The target is DsbH, a bacterial disulfide bond reductase. The site is a helical stretch and a nearby strand, and the binder is a nanobody.

Target sequence: MKKIVMMLFVVFGSLSMQAQNLNWHTDVKEAIAVSNKVKKPLLLFFTGSDWCGWCIRLQKEVLTTPEFAKWASENVVLVELDYPRRSNQSPEVKNQNNELQQAFGIQGFPTVYFASAESIGGRINFKGLGSTGYVAGGPAPWLQAANSILSHK

Starting nanobody: QVQLQESGGGLVQAGGSLRLSCAASGSSFSRLSFGWYRQAPGKEREFVATINSGGSTNYADSVKGRFTISRDNAKNTVYLQMNSLKPEDTAVYYCAVTEIDRGGTITIERYWGQGTQVTVSS

Modelled complex:
């Protein structure tokens, strides 16, 4: 009885964890391929994970909520573009993120940019759909801003 | 269209030094970001170093402290100073430029030179 119940609990728990995880891509070319396959725009999250106070607030108040997780799984392909100051980052990811910051003209964090893209050979073309930053009041007002951007594409 | 020509490769003993050069023509040099990449036989081309228009640099972990990327805007030239060379540094070294256009579409495009061979003997 106890061993069978414990086995069922572990199996059930594993399935619940997999269903709740969002896939934040760190490789933009990989994310573009997924975006085109599933026909959903990119959400490009320009962030400073270990130093940016407003980025950390956005993540805690919006990006880790169940409301955001459901919306994101239905509407976008997620890309994290991190600029850490205190942790290691592979030089390849660092170079990619610096190029994307320059390409999108990012001057402040957080910035959430919505875009469609194609990657052909050594060329990446983005069509920017709009951007937003931190929005107070939790996921509902933030998602209203995001949906407004996506509806005007 | 930017044209890139590498030079300065050759054969050198382990522990030695080489300086690679990349002459650029055709576009405004001072606004461009440049990089060095390398490809050993049977391996994928790998990142070595980059330098942006403002002079900020980024290095692969395997070369940090031994290699230095620099630029001379007056001569339209990018350099890679390679010190304390190891046999594992043997590769064809490619200069690359990244062009970014923020017009109606945002475009990122990388152009490559022809490459220069570096061979480090033990």
């Amino acid at each position: 009885m106890k061993k069978i119940v414990m086995m069922l609990f572990v199996v059930f728990g594993s399935l619940s964890m997999q269903a709740q995880n969002l896939n934040w891509h760190t490789d933009v070319k990989e994310a573009i391929a997924v975006s085109n396959k599933v026909k959903k725009p990119l959400l490009l999250f320009f962030t400073g994970s270990d130093w940016c106070g407003w980025c950390i607030r956005l993540q805690k108040e919006v990006l880790t909520t169940p409301e955001f997780a459901k919306w994101a799984s239905e509407n976008v392909v997620l890309v994290e573009l991190d600029y850490p100051r205190r942790s290691n980052q592979s030089p390849e990811v660092k170079n990619q993120n610096n190029e994307l910051q320059q390409a999108f003209g990012i001057q402040g964090f957080p910035t959430v940019y919505f875009a469609s893209a194609e990657s052909i050979g050594g060329r990446i073309n983005f069509k920017g759909l709009g951007s937003t930053g931190y929005v107070a009041g939790g996921p509902a007002p933030w998602l209203q801003a995001a949906n407004s951007i996506l509806s005007h594409k | 269209q930017v044209q890139l020509q590498e030079s300065g490769g050759g054969l050198v003993q382990a522990g030695g030094s080489l300086r690679l050069s990349c002459a650029a023509s055709g576009s405004s040099f001072s606004r461009l970001s440049f990089g060095w990449y390398r490809q050993a036989p049977g391996k994928e081309r790998e990142f070595v170093a980059t330098i942006n228009s403002g002079g900020s640099t980024n290095y692969a972990d395997s070369v940090k402290g031994r290699f230095t990327i620099s630029r001379d805007n007056a001569k339209n030239t990018v350099y890679l100073q390679m010190n304390s060379l190891k046999p594992e540094d043997t590769a064809v070294y490619y200069c690359a430029v990244t062009e970014i256009d923020r017009g109606g579409t945002i475009t990122i495009e990388r152009y490559w030179g022809q490459g220069t061979q570096v061979t480090v003997s033990s």

Numbering runs sequentially along each chain and follows no antibody scheme. All structures and binding outcomes here are predictions from modeling, with nothing measured.

The target's helical stretch runs from P91 to F104, and its strand from R123 to F126. At the start, the nanobody's framework residues F47 and D61 and CDR2 residues T50 and N58 meet the helix around P91 to N95. CDR3 covers the target's E99 to F104 and pairs with the strand through backbone hydrogen bonds. Each variant is compared with the parent sequence, the best design up to that point.

First comes N58S/I100V, and the predicted call is much weaker binding. In the parent, CDR2's N58 hydrogen-bonds to the backbone of target P91 and rests against K94, while CDR3's I100 lies on target E99, Q102 and A103. Both replacements are shorter and may not reach as well, but the variant has no reliable pose to check this against.

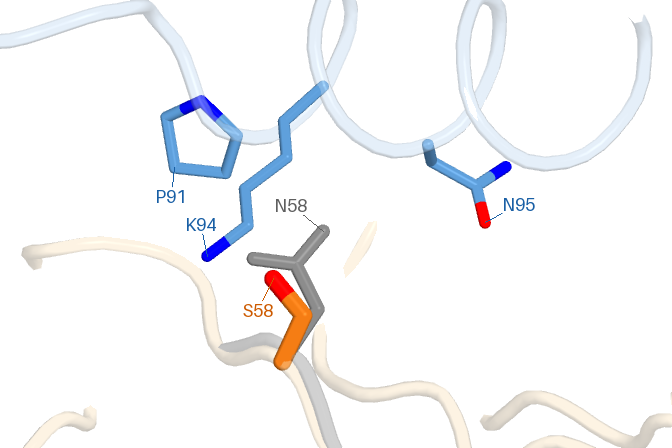
N58S laid onto the parent's pose near target P91, K94 and N95, with the old side chain gray, the new one orange and target residues blue. Here and below, any dashes link polar atoms that lie close in one sampled model; a bond that most other predictions lack is treated as absent in the text.

For N58H/R102K, the model expects binding to fall sharply. Histidine puts a ring where the amide met the target's P91, and lysine shortens the CDR3 side chain that lay against target A103. The complex cannot be placed with confidence, and neither mutation can be singled out.

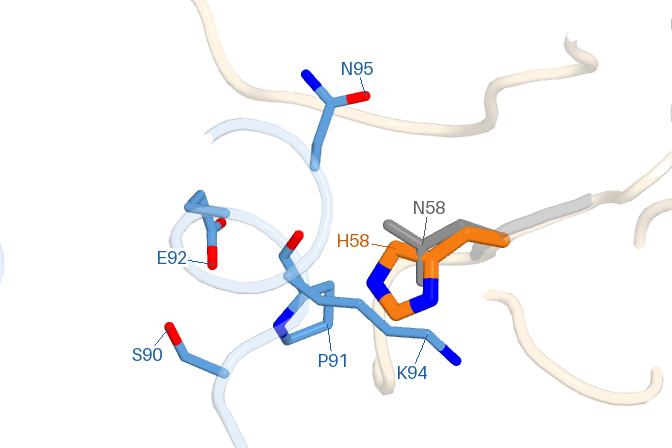
N58H laid onto the parent's pose near target P91, K94 and N95.

With T98V/R102T, predicted affinity drops steeply. Valine is shaped like threonine but lacks the hydroxyl that CDR3's T98 uses to hydrogen-bond with target E99. Threonine at 102 has far less reach toward target A103 than arginine. No dependable pose emerges to show which change matters.

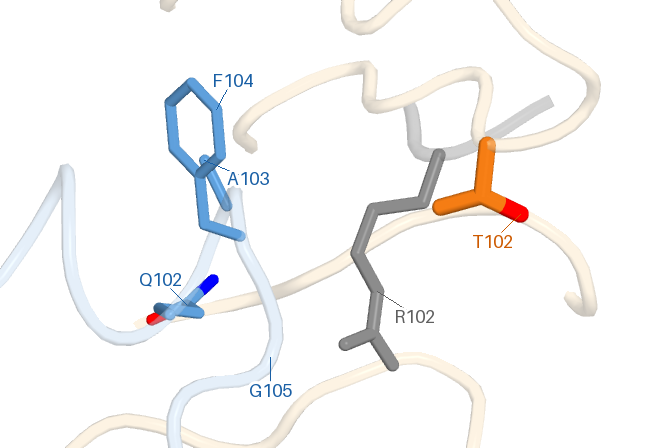
R102T near target Q102, A103 and F104.

The predicted consequence of D101R/I108M is stronger binding. CDR3 position 101 has no lasting target contact with either side chain. At 108, methionine keeps isoleucine's contact with target A103 and its backbone hydrogen bond to I124, and also reaches E99 and L100. A longer, flexible, nonpolar chain plausibly fills the space between helix and strand better.

Nearby, the nanobody's R102 trades packing on A103 for hydrogen bonds to the backbone of target Q102 and A103, and its I100 leaves target E99. The gain belongs to the pair, and both mutations enter the parent sequence.

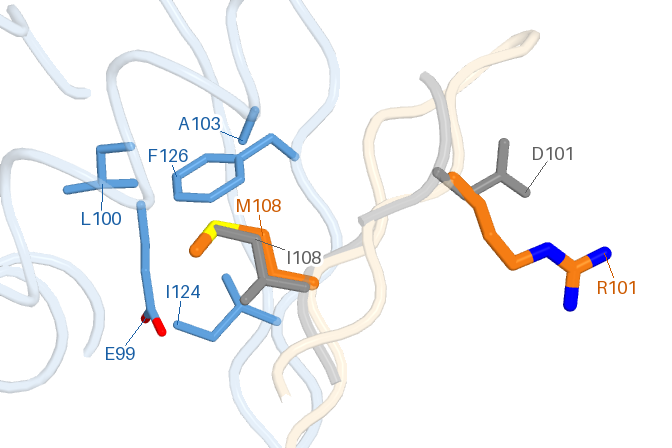
I108M and D101R, with target E99, L100, A103 and I124.

Next is T105V/R110L, predicted to leave binding about the same. In CDR3, T105 only grazes target F126, whereas valine sits against N125. Leucine at 110 gives up the salt bridge to target E99, but keeps the backbone hydrogen bond to G122 and packs there too. The framework's Y37 and F47 lose touch with target N95. New packing may offset these losses, and the parent stays.

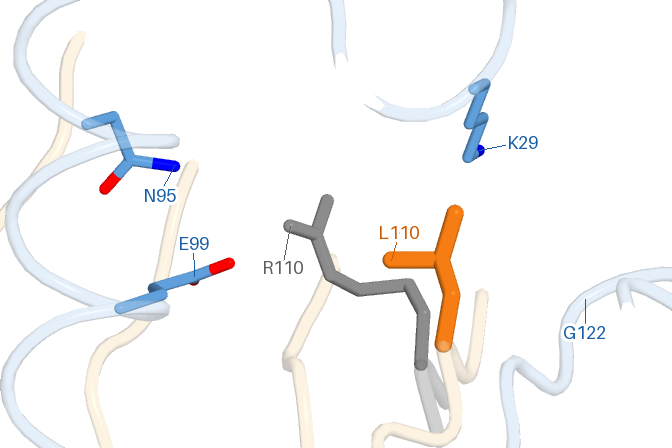
R110L near target E99 and G122.

For T98L, the model expects binding to rise. Threonine both hydrogen-bonds to and packs against target E99, while leucine only packs, and the nanobody's Y37 also loses its hydrogen bond to target N95. The contacts alone do not explain the gain. Glutamate does have a nonpolar stem, which the larger leucine may cover better. T98L joins the parent sequence.

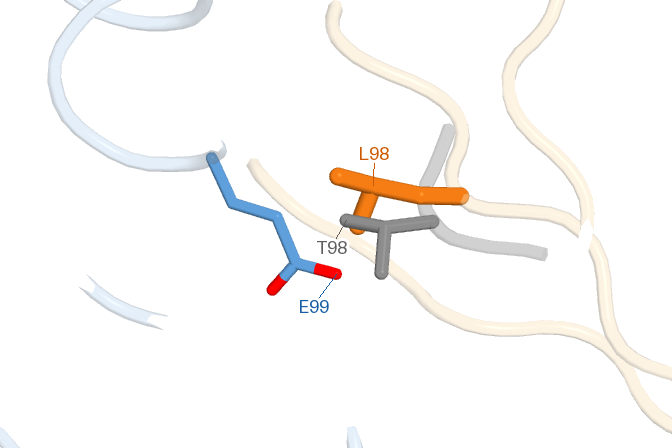
T98L beside target E99.

With Y59F, predicted affinity stays roughly where it was. This CDR2 position only brushes target P91 with either ring, so the tyrosine hydroxyl appears to do little at the interface. The parent keeps Y59.

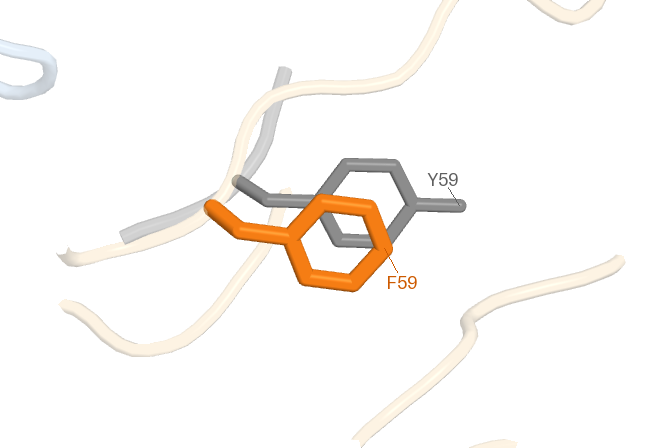
Y59F, with no target residue close enough to be drawn.

L98H/T107E has the predicted effect of greatly weakening binding. Histidine replaces the leucine against target E99 with a polar ring. Glutamate replaces a CDR3 threonine that rests on target R123 and hydrogen-bonds to N125. An acid near R123 might look attractive, but the model finds no convincing pose, and either mutation could be responsible.

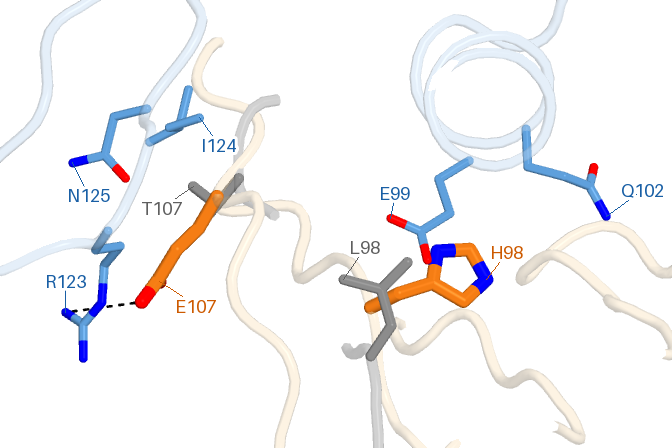
T107E and L98H, with target E99, R123 and N125.

On M108L/E109R, the predicted call is a large loss of binding. Leucine keeps the backbone hydrogen bond to target I124 and the contact with A103, but touches F126 in place of E99 and L100. At CDR3 position 109, a salt bridge to target R123 gives way to an arginine facing an arginine. Both poorer filling and repulsion may contribute, even though the nanobody's R101 no longer sits close to R123. The parent is unchanged.

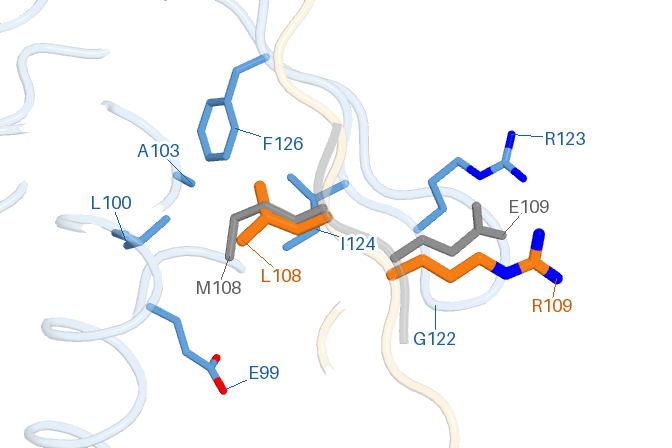
M108L and E109R, with target E99, L100, A103, R123 and F126.

For T50N/E99I, the model expects binding to improve. In CDR2, threonine's hydrogen bond to target N95 becomes a packing contact from asparagine. The nanobody's own position 99, in CDR3, has no stable target contact before or after. Its R101 is no longer close to target R123, which may ease repulsion, but the contacts offer no clear explanation. Both mutations are carried forward.

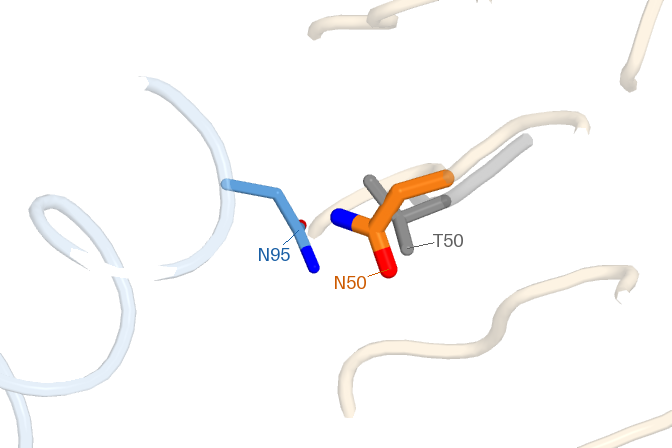
T50N beside target N95.

With I100K, predicted affinity falls a long way. Lysine keeps isoleucine's contacts with target Q102 and A103 and even adds a hydrogen bond to Q102. Elsewhere, the nanobody's R102 picks up target F104 and its N50 loses N95. A likely reading is that this patch suits a nonpolar side chain, and the new bond cannot repay the cost of partly burying a charge. I100 stays.

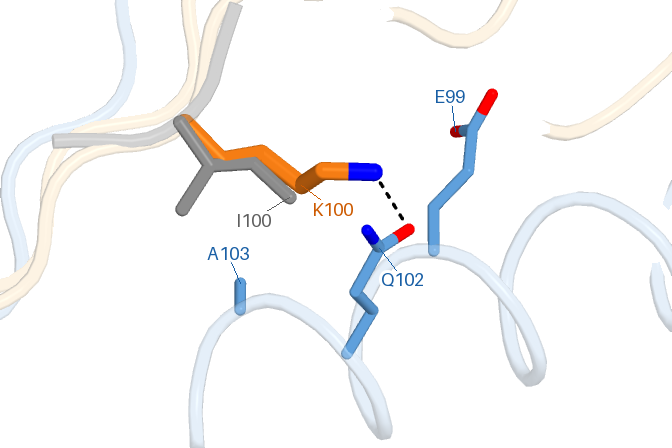
I100K near target E99, Q102 and A103.

The predicted result of E109K is essentially preserved binding. In the current parent, E109 lies against target R123 without the earlier salt bridge, and lysine packs there too. That a charge reversal matters so little suggests the contact now depends mostly on the side chain's carbon stem. The parent keeps E109.

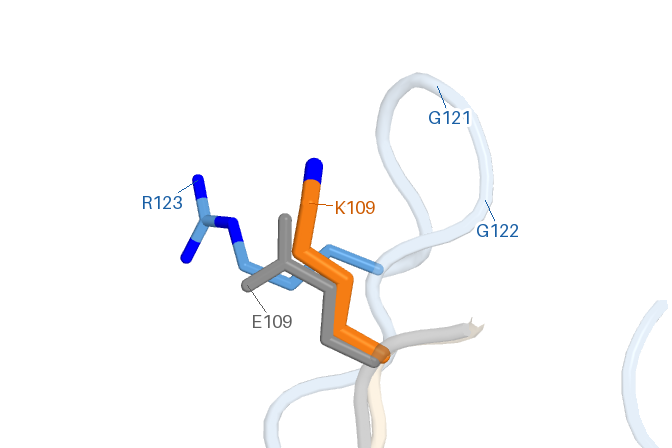
E109K beside target G122 and R123.

For L98P/R110L, the prediction is much reduced binding. Proline still touches target E99, but is smaller than leucine and constrains the CDR3 backbone. Leucine at 110 loses the salt bridge and only skims E99. The nanobody's Y37 regains its hydrogen bond to target N95 and M108 reaches F126, while N50 loses N95. R110L was tolerated alongside T105V, so proline is the likelier cause, though the parent has changed since then.

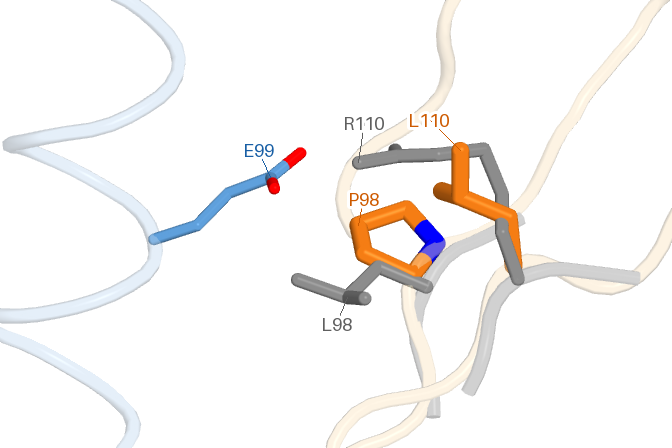
R110L and L98P around target E99.

N58S/I100V returns on the current parent, and the model expects binding to fall. This time there is a pose to read. Serine keeps target K94 but loses both the packing and the backbone hydrogen bond at P91. Valine keeps target A103 but loses Q102. Both side chains seem too short, though their separate costs are unknown, and neither is kept.

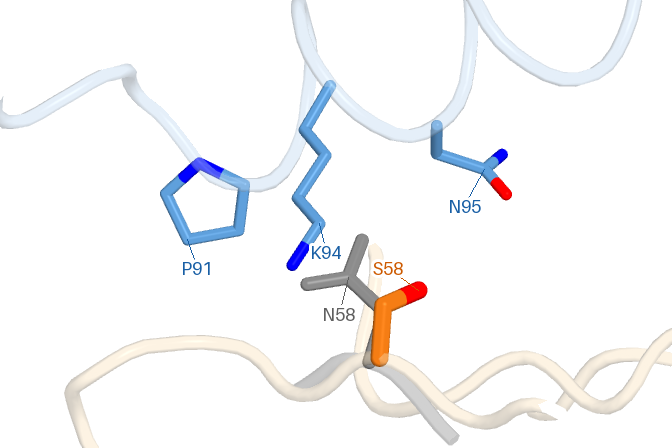
N58S near target P91, K94 and N95.

With N50T/E109R, predicted affinity declines. Threonine restores the original hydrogen bond to target N95, and arginine packs on target R123 while bringing a like charge close to it. Since lysine was tolerated at 109, positive charge alone is an incomplete explanation. Arginine's bulkier charged end may be placed less well, or losing N50 may be the cost. The parent stands.

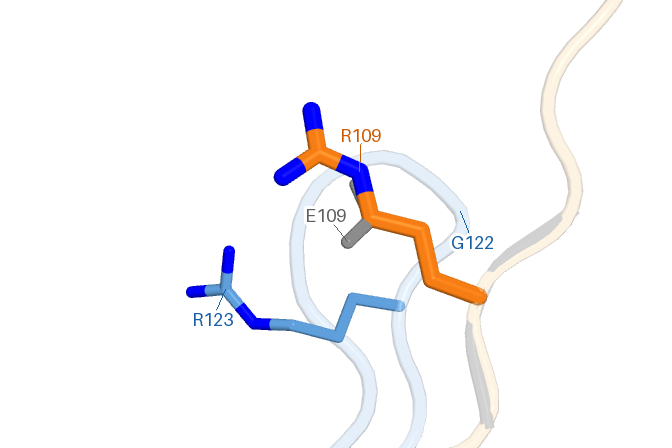
E109R beside target G122 and R123.

The expected consequence of Y59T/R102T is little change in binding. Position 59 remains at the very edge of target P91. Threonine at 102 drops arginine's hydrogen bonds to the backbone of target Q102 and A103 and only grazes A103, so those bonds appear dispensable. This points to T98V in the earlier T98V/R102T result, although that was a different parent. Neither mutation is adopted.

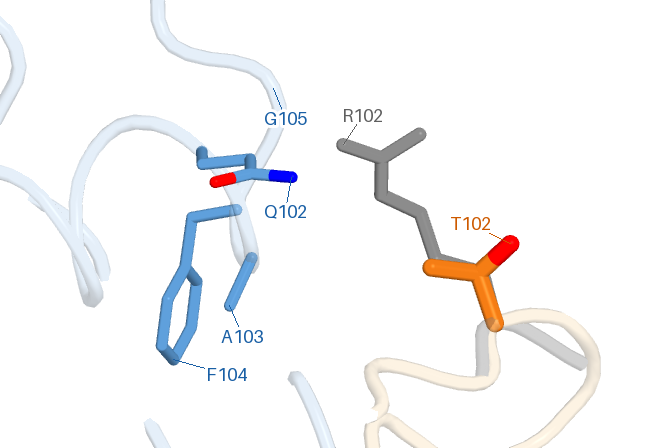
R102T near target Q102, A103 and F104.

On N58Q/T107F, the predicted call is weaker binding. Glutamine keeps the amide and the contact with target K94, but loses P91, perhaps because its extra carbon misplaces the amide. Phenylalanine lies on target R123 and N125 without threonine's hydrogen bond to N125. The nanobody's R102 swaps its bond to the A103 backbone for packing, and M108 gains target F126. Either mutation could account for the drop, and the parent is retained.

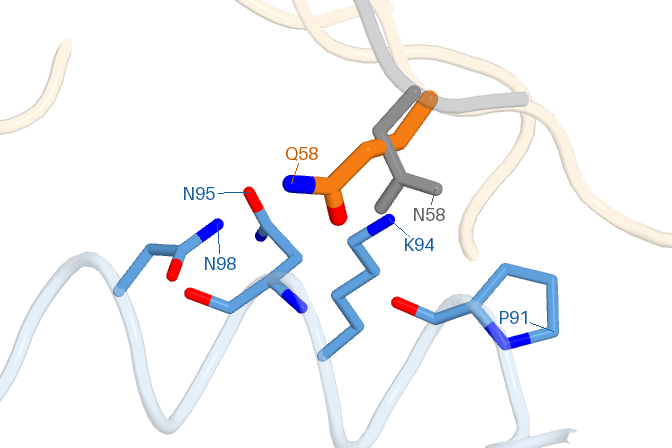
N58Q near target P91, K94 and N95.

The best design overall carries T50N/T98L/E99I/D101R/I108M. Its modeled interface is confident, and it is predicted to bind far better than the starting nanobody.

Final nanobody: QVQLQESGGGLVQAGGSLRLSCAASGSSFSRLSFGWYRQAPGKEREFVANINSGGSTNYADSVKGRFTISRDNAKNTVYLQMNSLKPEDTAVYYCAVLIIRRGGTITMERYWGQGTQVTVSS

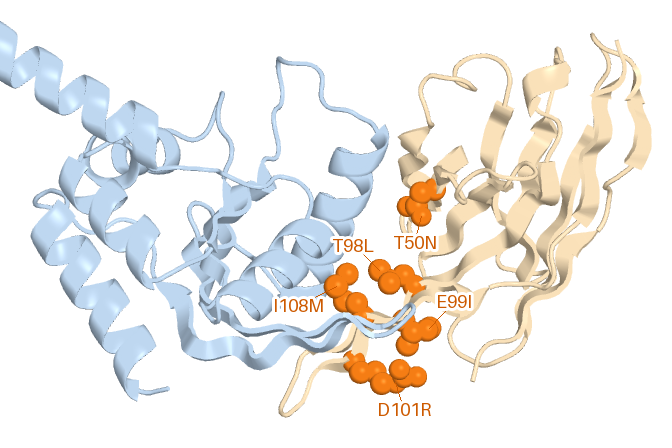
The final complex, with the target pale blue, the nanobody pale orange and the side chains that differ from the start as orange spheres.

For this target, the predictions favor nonpolar side chains along the helix from E99 to A103. The clearest evidence is for leucine at nanobody position 98 and for isoleucine over lysine at 100. Methionine at 108, reaching target E99 and L100, also fits, though it arrived with D101R. Along the strand, the nanobody's I106 and M108 make backbone hydrogen bonds to target F126 and I124, and its T107 supplies a small polar group for N125.

Around the target's P91 to N95, the favored design keeps F47 and D61 and has asparagine at 50 and 58. Every variant replacing N58 is predicted to bind worse, always with a second mutation present. Nanobody positions 59, 102 and 105 look more forgiving, and 109 accepts glutamate or lysine. R110 provides a salt bridge to target E99, though one variant manages without it.

The predictions argue against lysine at nanobody position 100 and, on evidence from paired mutations only, against valine at 100, valine, histidine or proline at 98, glutamate or phenylalanine at 107, leucine at 108 and arginine at 109. They appear to favor a well-fitting side chain over an extra hydrogen bond.